# An antibody Fv against a Lysinibacillus phage minor head protein

A valine, set between a glycine and an asparagine, marks the loop at the heart of this site on a Lysinibacillus phage minor head protein. The sequence used may represent just one domain.

Target: MTFDRQQVAKEKLEKAQKANSEGVLMSFSVNTMLDERVRPECAKFEGSKASVEDAIIGVNHPPFYKDCRCFATYSIEGIQKK

Starting Fv: VH: QVQLVQSGAEVKKPGSSVKVSCKASGGTFSNSAISWVRQAPGQGLEWMGWINAILDTANYAQKFQGRVIITADESSNTAYMELNSLKSEDTAVYYCAKIGALPDSSDGRRPTPVIDIWGQGTMVTVSS VL: DIVLTQTPLSLPVSLGDQASISCRSSQSLLYSNGNNRLHWYLQKPGQSPKLLIYKASNRASGVPDRFSGSGSGTDFTLKISRVEAEDLGVYFCSQLSSIYSATFGAGTKLELK

Predicted structure:
Amino acid sequence: MTFDRQQVAKEKLEKAQKANSEGVLMSFSVNTMLDERVRPECAKFEGSKASVEDAIIGVNHPPFYKDCRCFATYSIEGIQKK
Amino acid sequence: QVQLVQSGAEVKKPGSSVKVSCKASGGTFSNSAISWVRQAPGQGLEWMGWINAILDTANYAQKFQGRVIITADESSNTAYMELNSLKSEDTAVYYCAKIGALPDSSDGRRPTPVIDIWGQGTMVTVSS
Amino acid sequence: DIVLTQTPLSLPVSLGDQASISCRSSQSLLYSNGNNRLHWYLQKPGQSPKLLIYKASNRASGVPDRFSGSGSGTDFTLKISRVEAEDLGVYFCSQLSSIYSATFGAGTKLELK
């Protein structure tokens, strides 16, 4: 139920954070569902972008509440030699 | 704005436990996480752990692993920290502190988690 | 773990002086996006800490412009252009990371000579 969304988000974020630590520089963007059900907690972050090093689920990275339909997409910003 | 109001001072004996509460007033814990930090008399700040209310899981500093339990009750806007097996060295002021997302002033669109609001502190004295 | 080392530990001043406090990190706090993950707090006597500067140079709401933060990577500085009585207390640098949790410097006590 709610843990499936949270666990999926956690696993995706951890993979991105691991890639970032290995030199594949990663960012995440917040995407909301564009309908009348979007709560302020999600809408406030629509289109925000940050390093995966700054991501905290429930603070600046979805899900923001139980049954939040918002999701993050991940982008490679560059490759750091090492 | 949101204020964090903590439970009152406590005097405890070694070997006992203490549970400190932290209630959000004038708002909720939405878009936030709750951290616990202590300060022994005349000393600096020592992070104990935090809770992500959405995941309902806590992360603890290694020093406190096994002695601290951090929980949250979203319906009451209250977080709790319980410290077990108290020793005299645990005498300190215990703070709850909200982690919120603040914007980057240069971009405005890079919200970064930071501890932005602290409770008033709860003095816990451990003595025989 | 990230270690934050503050200097000096005590900074005696007169009102109206400039003050400068240093924080050095054991690891770079420079994010891949160019942001520095270093924050400053002021704890006045008998009070809880309050956020002063976040991400090295952004003043928190209500913080006077006599406070400025600078630095990048491992070396950071907080400056107060003209110290006022309300500025006395202990200044802490801090970092917060989802991987490393919170870390605090030992503090710098700004006090009258």
């Amino acid at each position: 139920m709610t843990f499936d969304r949270q666990q999926v988000a956690k696993e995706k974020l951890e993979k991105a954070q691991k890639a970032n630590s290995e030199g594949v520089l990663m960012s995440f963007s917040v995407n909301t569902m564009l309908d009348e059900r979007v709560r302020p907690e999600c809408a406030k972050f629509e289109g925000s972008k940050a390093s995966v090093e700054d991501a905290i689920i429930g603070v600046n990275h979805p899900p923001f509440y139980k049954d939040c339909r918002c999701f993050a997409t991940y982008s490679i910003e560059g490759i750091q030699k090492k | 704005q949101v204020q964090l109001v903590q439970s009152g001072a406590e005097v405890k004996k070694p070997g006992s436990s203490v549970k400190v509460s932290c209630k959000a007033s004038g708002g909720t814990f939405s878009n936030s996480a709750i951290s616990w930090v202590r300060q022994a008399p005349g000393q600096g700040l020592e992070w104990m752990g935090w809770i992500n209310a959405i995941l309902d899981t806590a992360n603890y500093a290694q020093k406190f692993q096994g002695r601290v339990i951090i929980t949250a009750d979203e319906s009451s806007n209250t977080a709790y920290m319980e410290l077990n097996s108290l020793k005299s060295e645990d005498t300190a002021v215990y703070y709850c502190a909200k982690i919120g997302a603040l914007p980057d002033s240069s971009d405005g669109r890079r919200p970064t988690p930071v501890i932005d609001i602290w409770g008033q502190g709860t003095m816990v004295t451990v003595s025989s | 773990d990230i270690v934050l080392t503050q200097t000096p530990l005590s900074l005696p001043v007169s009102l109206g002086d400039q003050a400068s406090i240093s924080c050095r990190s054991s690891q770079s706090l420079l994010y891949s996006n160019g942001n520095n993950r270093l924050h400053w707090y002021l704890q006045k006597p008998g009070q809880s800490p309050k956020l002063l500067i976040y991400k090295a140079s952004n003043r928190a709401s209500g913080v006077p412009d006599r406070f400025s933060g600078s630095g990048s990577g491992t070396d950071f500085t907080l400056k107060i252009s003209r110290v006022e009585a309300e500025d006395l207390g202990v200044y802490f640098c801090s970092q917060l990371s989802s991987i490393y949790s919170a870390t605090f410097g030992a503090g710098t006590k700004l006090e009258l000579k």

Nothing was measured: the structures were predicted, and each edit's effect was inferred from them. Numbering is sequential along each chain. Binder residues are labelled heavy or light, and all others belong to the target.

The starting design served as the first lead. Its heavy CDR-H3 lay across F45, I56, V59 and N60, CDR-H2 reached Q6 and Y65, and the light chain met the acidic pair E53 and D54.

## The acidic pair and the F45 face

Introducing heavy I54V and light Y31F/S98R lowered the binder's predicted affinity. Heavy V54 still touched Y65, but light F31 lacked the hydroxyl that had bonded to D54. Light R98 gained a salt bridge with E53 at the expense of hydrogen bonds to Q17 and the A55 backbone, possibly a poor trade.

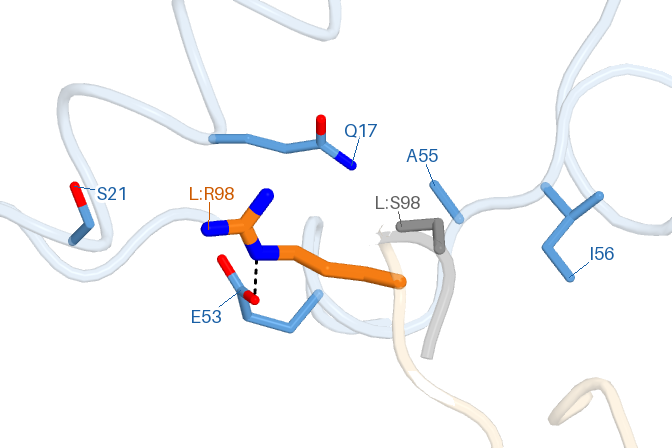
Light S98R near Q17, E53 and A55, with the old side chain gray, the new one orange and target residues blue. Here and below, any dashes link polar atoms that lie close in one sampled model; the discussion ignores those that don't recur across predictions.

It seemed that heavy S30P/R109I/P111E left predicted affinity about where it was. Heavy I109 rested against S48 without the earlier backbone bond to K49, and heavy E111 left F45 but kept its backbone bond to N60. Heavy P30 made no lasting contact. New contacts with I57, V59 and N60 may have offset the losses.

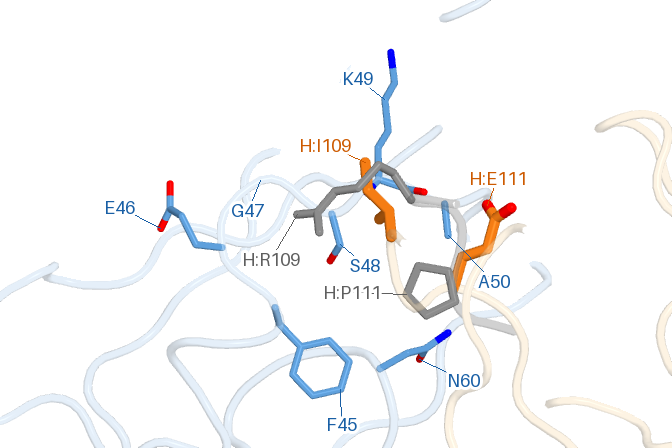
Heavy P111E and R109I beside F45, S48, K49 and N60.

The entry for heavy S30D/S32G/P111M read: improved binder, as predicted by computation. Heavy M111 kept the F45 and N60 contacts and added a backbone bond to K49, plausibly because methionine has the amide hydrogen that proline lacks. Heavy D30 and G32 only grazed the target. No edit was tested alone, and all three entered the current lead.

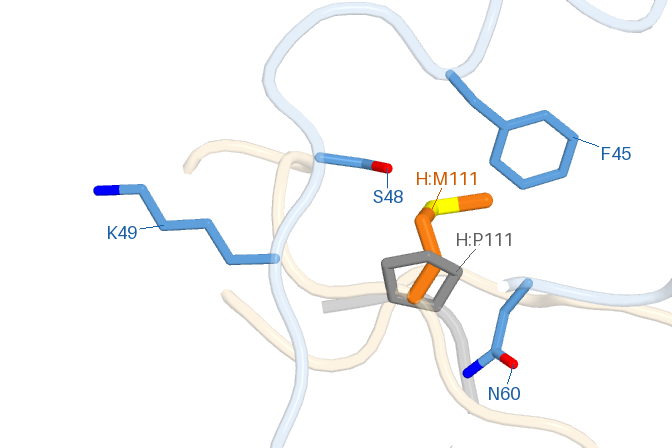
Heavy P111M among F45, S48, K49 and N60.

## CDR-H1 and the V59 loop

Were the current lead to take on heavy N31M/A33W and light K55R, the predicted result would be a large loss of binding. Heavy W33 reached I56, V59 and the I57 backbone, while heavy M31 found no steady partner. Light R55 lost the lysine's salt bridge to D54. That loss, or the bulk of tryptophan, may have outweighed the added contacts.

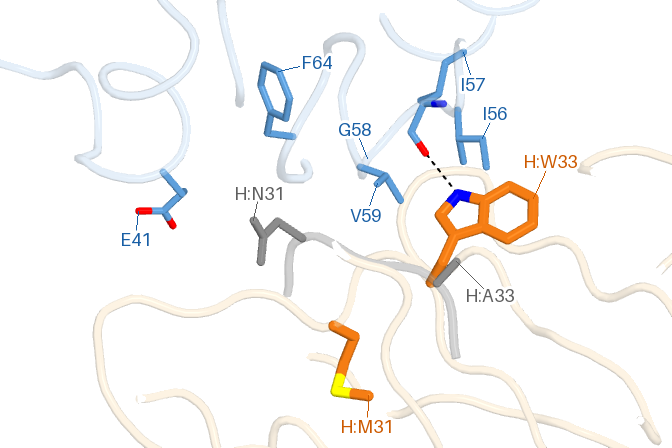
Heavy A33W and N31M with E41, I56, I57 and V59.

On the prediction for the next candidate, heavy D30E/I99T made binding essentially no different. The longer heavy E30 formed a salt bridge with R39, and heavy T99 touched V59 as isoleucine had. The new charge pair brought no net gain, and neither edit was kept.

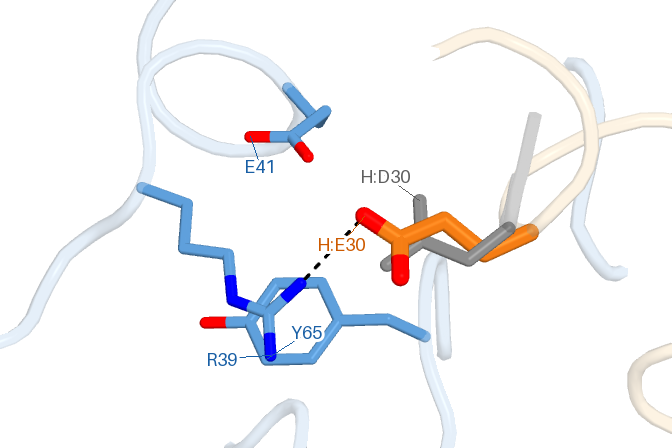
Heavy D30E near R39, E41 and Y65.

Heavy T28I/I54F/R110K rendered the binder less potent in the model. Heavy I54 had nestled among I57, G58, F64 and Y65, whereas phenylalanine retained only Y65, suggesting that the ring fitted poorly. Heavy N52 lost its bond to the I57 backbone, heavy I28 left E41, and heavy K110 remained peripheral.

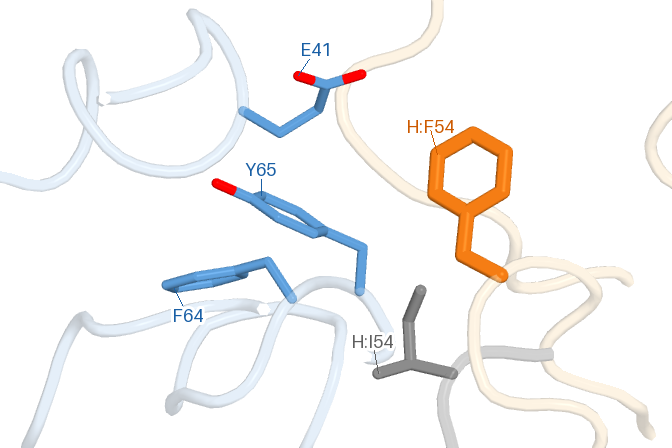
Heavy I54F near E41, F64 and Y65, with the old binder laid onto the new pose.

## Along the K49 strand

Introducing heavy G100F/R110G/M111L reduced the computed affinity. Heavy L111 held F45 and N60 but lost the backbone bond to K49, although leucine has an amide hydrogen too. Flexible heavy G110, now off the target, may have loosened the loop. Heavy F100 added bulk yet only brushed V59.

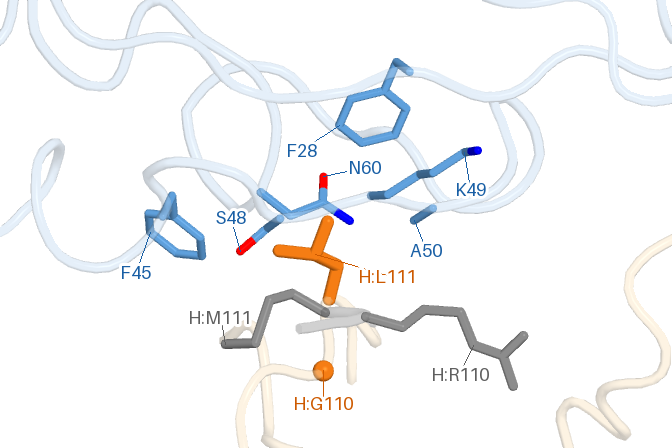
Heavy M111L and R110G near F45, S48, K49 and N60.

It appeared that heavy A101V with light Y31F/S32T left predicted affinity lower. Heavy V101 met F45, V59 and N60 just as alanine had, but heavy R109 and M111 both lost their backbone bonds to K49. Light F31 shifted from E53 to S51 and D54, and light T32 exchanged a hydrogen bond to E53 for contact with L25. The missing bonds offered a likely explanation.

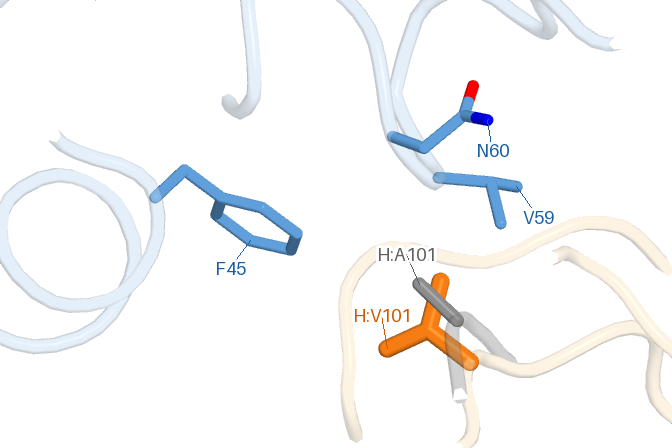
Heavy A101V facing F45, V59 and N60.

## CDR-H2 and the Y65 patch

The candidate with heavy I54T/R109S and light R37K was entered as an impaired binder in the prediction. Heavy T54 bonded to Q6 and the F64 backbone but gave up nonpolar contact with I57 and F64, perhaps a bad exchange on so hydrophobic a patch. Heavy S109 kept the K49 backbone bond and lost G47. Light K37 preserved the D54 salt bridge.

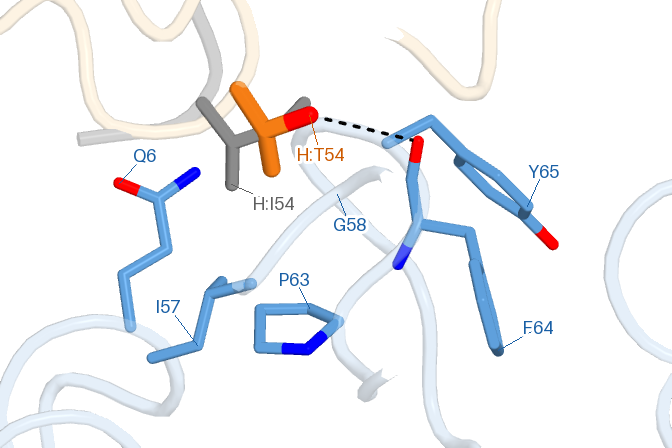
Heavy I54T among Q6, I57, P63, F64 and Y65.

Adding heavy L55F/I99V and light I99R gave no real change in modelled binding. Heavy F55 lay against Q6, K10 and I57 like the leucine before it, heavy V99 stayed on V59, and light R99 remained clear of the target. These positions appeared to tolerate such substitutions, but the current lead stood.

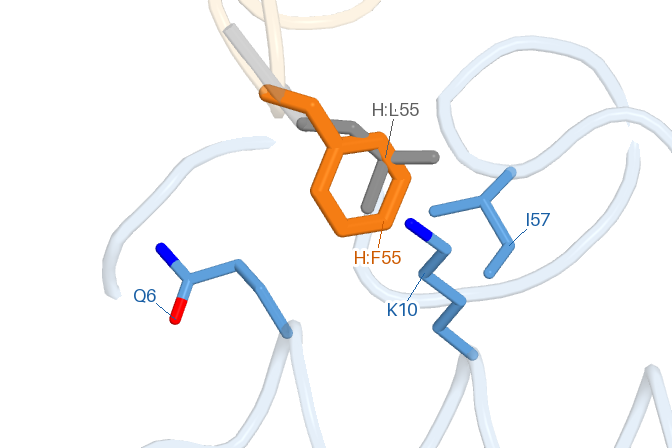
Heavy L55F beside Q6, K10 and I57.

## Around D54 and I56

On this prediction, heavy P113E with light Y31L made binding much weaker. Heavy E113 still touched D54 and I56, but now placed a negative charge beside D54, as did heavy D104. Light R37 lost its salt bridge there, while light L31 kept contact with E53. Repulsion and the loss of proline's rigidity were both plausible causes.

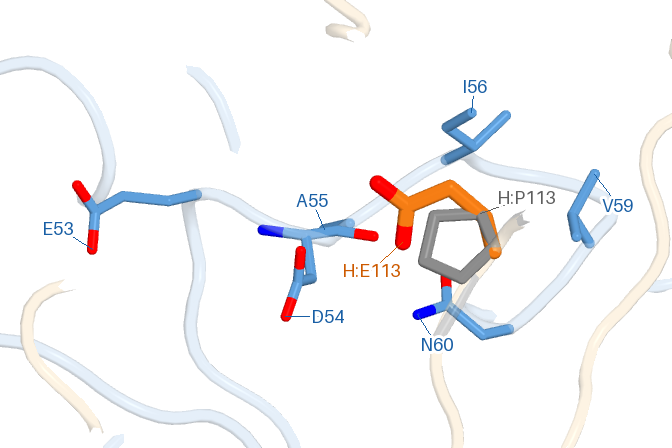
Heavy P113E near D54, I56, V59 and N60.

Heavy T28F/L55Y/P113L rendered the binder far less potent by prediction. The original residues had contacted E41, the Q6 and I57 region, and D54 and I56, respectively. The candidate could not be placed reliably on the target, so contacts could not explain the drop.

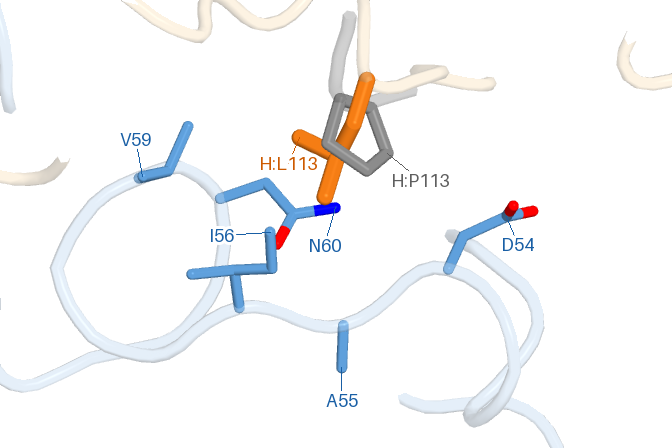
Heavy P113L with D54, I56, V59 and N60.

## The V59 loop and CDR-L1

Introducing heavy A33V and light N35T raised the predicted affinity. Alanine had only skimmed V59, and heavy V33 now sat against it, a modest hydrophobic extension that probably suited the space. Light T35 gave up a faint contact with D54. Heavy T112 gained a hydrogen bond to D54, while light R37 lost its salt bridge. Both edits were carried forward.

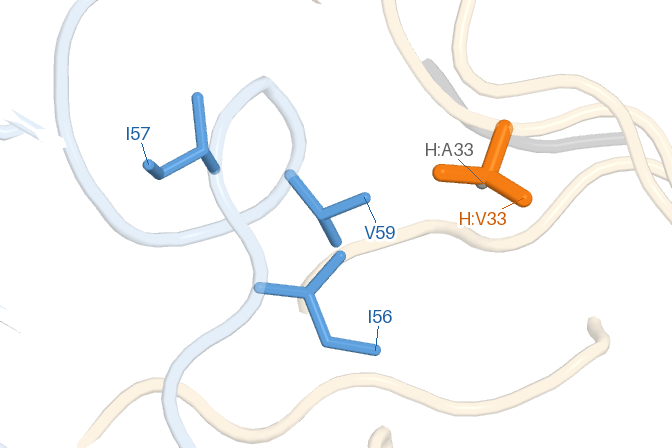
Heavy A33V beside I56, I57 and V59.

It seemed that heavy V33L/R109S with light Y31G left computed affinity roughly unchanged. Heavy L33 touched I56 as well as V59, and heavy S109 kept the K49 backbone bond, which needs no particular side chain. Light G31 surrendered nearly all the tyrosine's contact with E53 and D54, hinting that the ring was dispensable.

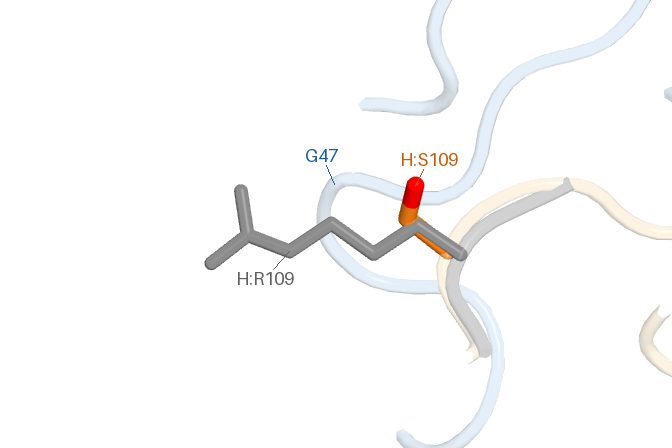
Heavy R109S near G47.

For heavy G100V with light Y31N/I99K, the predicted verdict was an improved binder. Light N31 touched E53 and hydrogen-bonded to D54, its small amide suiting the acidic surface, though heavy T112 lost its own D54 bond. Heavy V100 only brushed V59 and light K99 had no steady partner, so any contribution from them was probably indirect. All three joined the current lead.

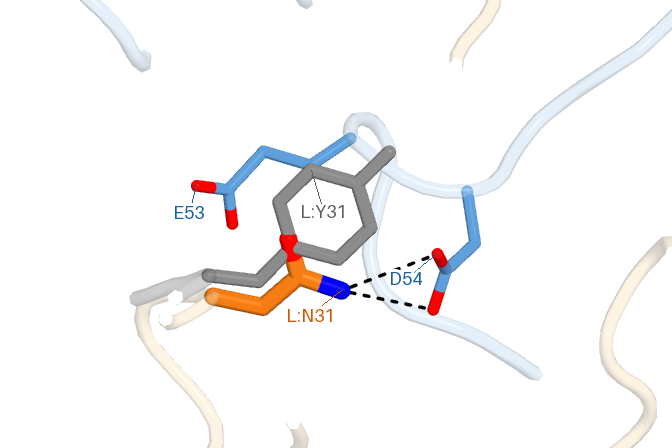
Light Y31N facing E53 and D54.

## The heavy loops around I57

With heavy N52D/L55G/P113S, the expected result was a large loss of binding. Heavy D52 bonded to Q6 instead of the I57 backbone, heavy G55 had no side chain to cover I57, and heavy D56 lost its salt bridge to K66. Heavy S113 stayed on I56 and added bonds to N60 and the D54 backbone, which apparently did not compensate.

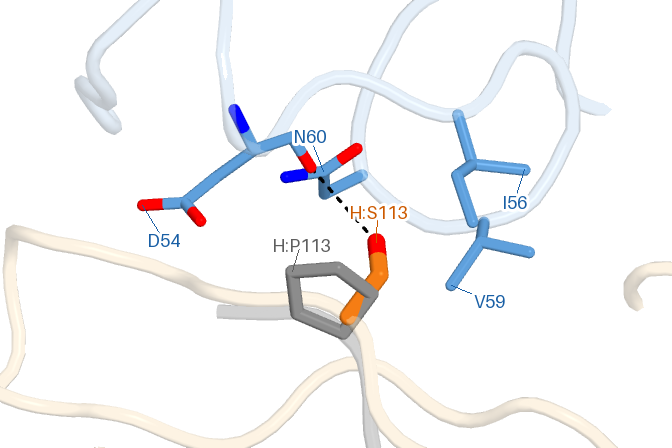
Heavy P113S among D54, I56, V59 and N60.

By prediction, heavy D30N/I54V/M111P made binding weaker. Neutral heavy N30 lost the salt bridge that aspartate had by then formed with R39. The shorter heavy V54 kept P63 and Y65 but no longer reached I57 or F64. Heavy P111 could not donate the backbone bond to K49. Each loss may have contributed.

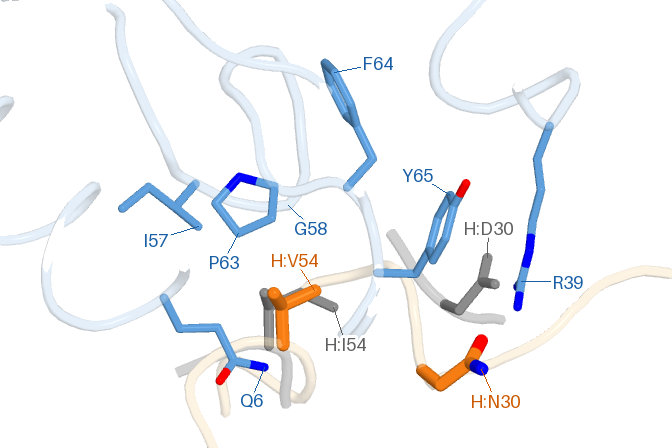
Heavy I54V and D30N with R39, I57, P63, F64 and Y65.

## The whole interface

The best design carried heavy S30D/S32G/A33V/G100V/P111M and light Y31N/N35T/I99K. It was predicted to bind far better than the start, with a confidently modelled interface.

Final Fv: VH: QVQLVQSGAEVKKPGSSVKVSCKASGGTFDNGVISWVRQAPGQGLEWMGWINAILDTANYAQKFQGRVIITADESSNTAYMELNSLKSEDTAVYYCAKIVALPDSSDGRRMTPVIDIWGQGTMVTVSS VL: DIVLTQTPLSLPVSLGDQASISCRSSQSLLNSNGTNRLHWYLQKPGQSPKLLIYKASNRASGVPDRFSGSGSGTDFTLKISRVEAEDLGVYFCSQLSSKYSATFGAGTKLELK

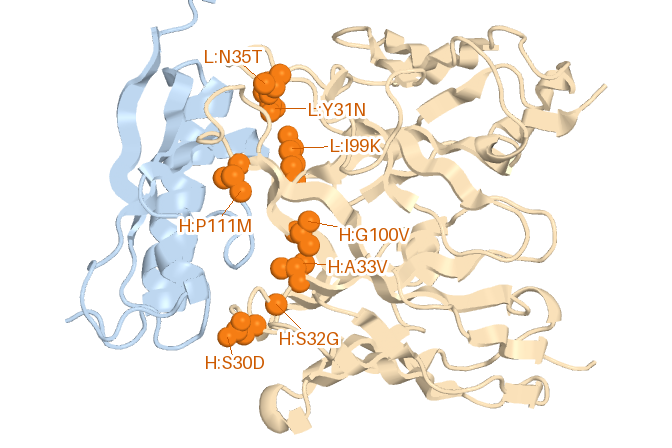
The final complex, with the target pale blue, the binder pale orange and changed side chains as orange spheres.

Because edits came in groups, single-position preferences remain inferences. The predictions favored a hydrophobic core: a medium aliphatic residue at heavy 33 against V59, heavy I99 or a similar side chain beside it, and heavy A101 against F45, V59 and N60. Heavy M111 covered F45 while its backbone bonded to K49 and N60. Every candidate replacing heavy I54, on the I57 and Y65 patch, fared worse, and every one replacing heavy P113, over D54 and I56, fared far worse.

Around that core, the predictions favored polar partners: light N31 and K55 for D54, light S32 for E53, light S98 for Q17, heavy N52 for the I57 backbone, and acids at heavy 30 and 56 for R39 and K66. They argued against aromatic bulk at heavy 33, 54 or 100, purely hydrophobic side chains at light 31, an acid at heavy 113, and extra hydrogen bonds bought at the cost of nonpolar fit.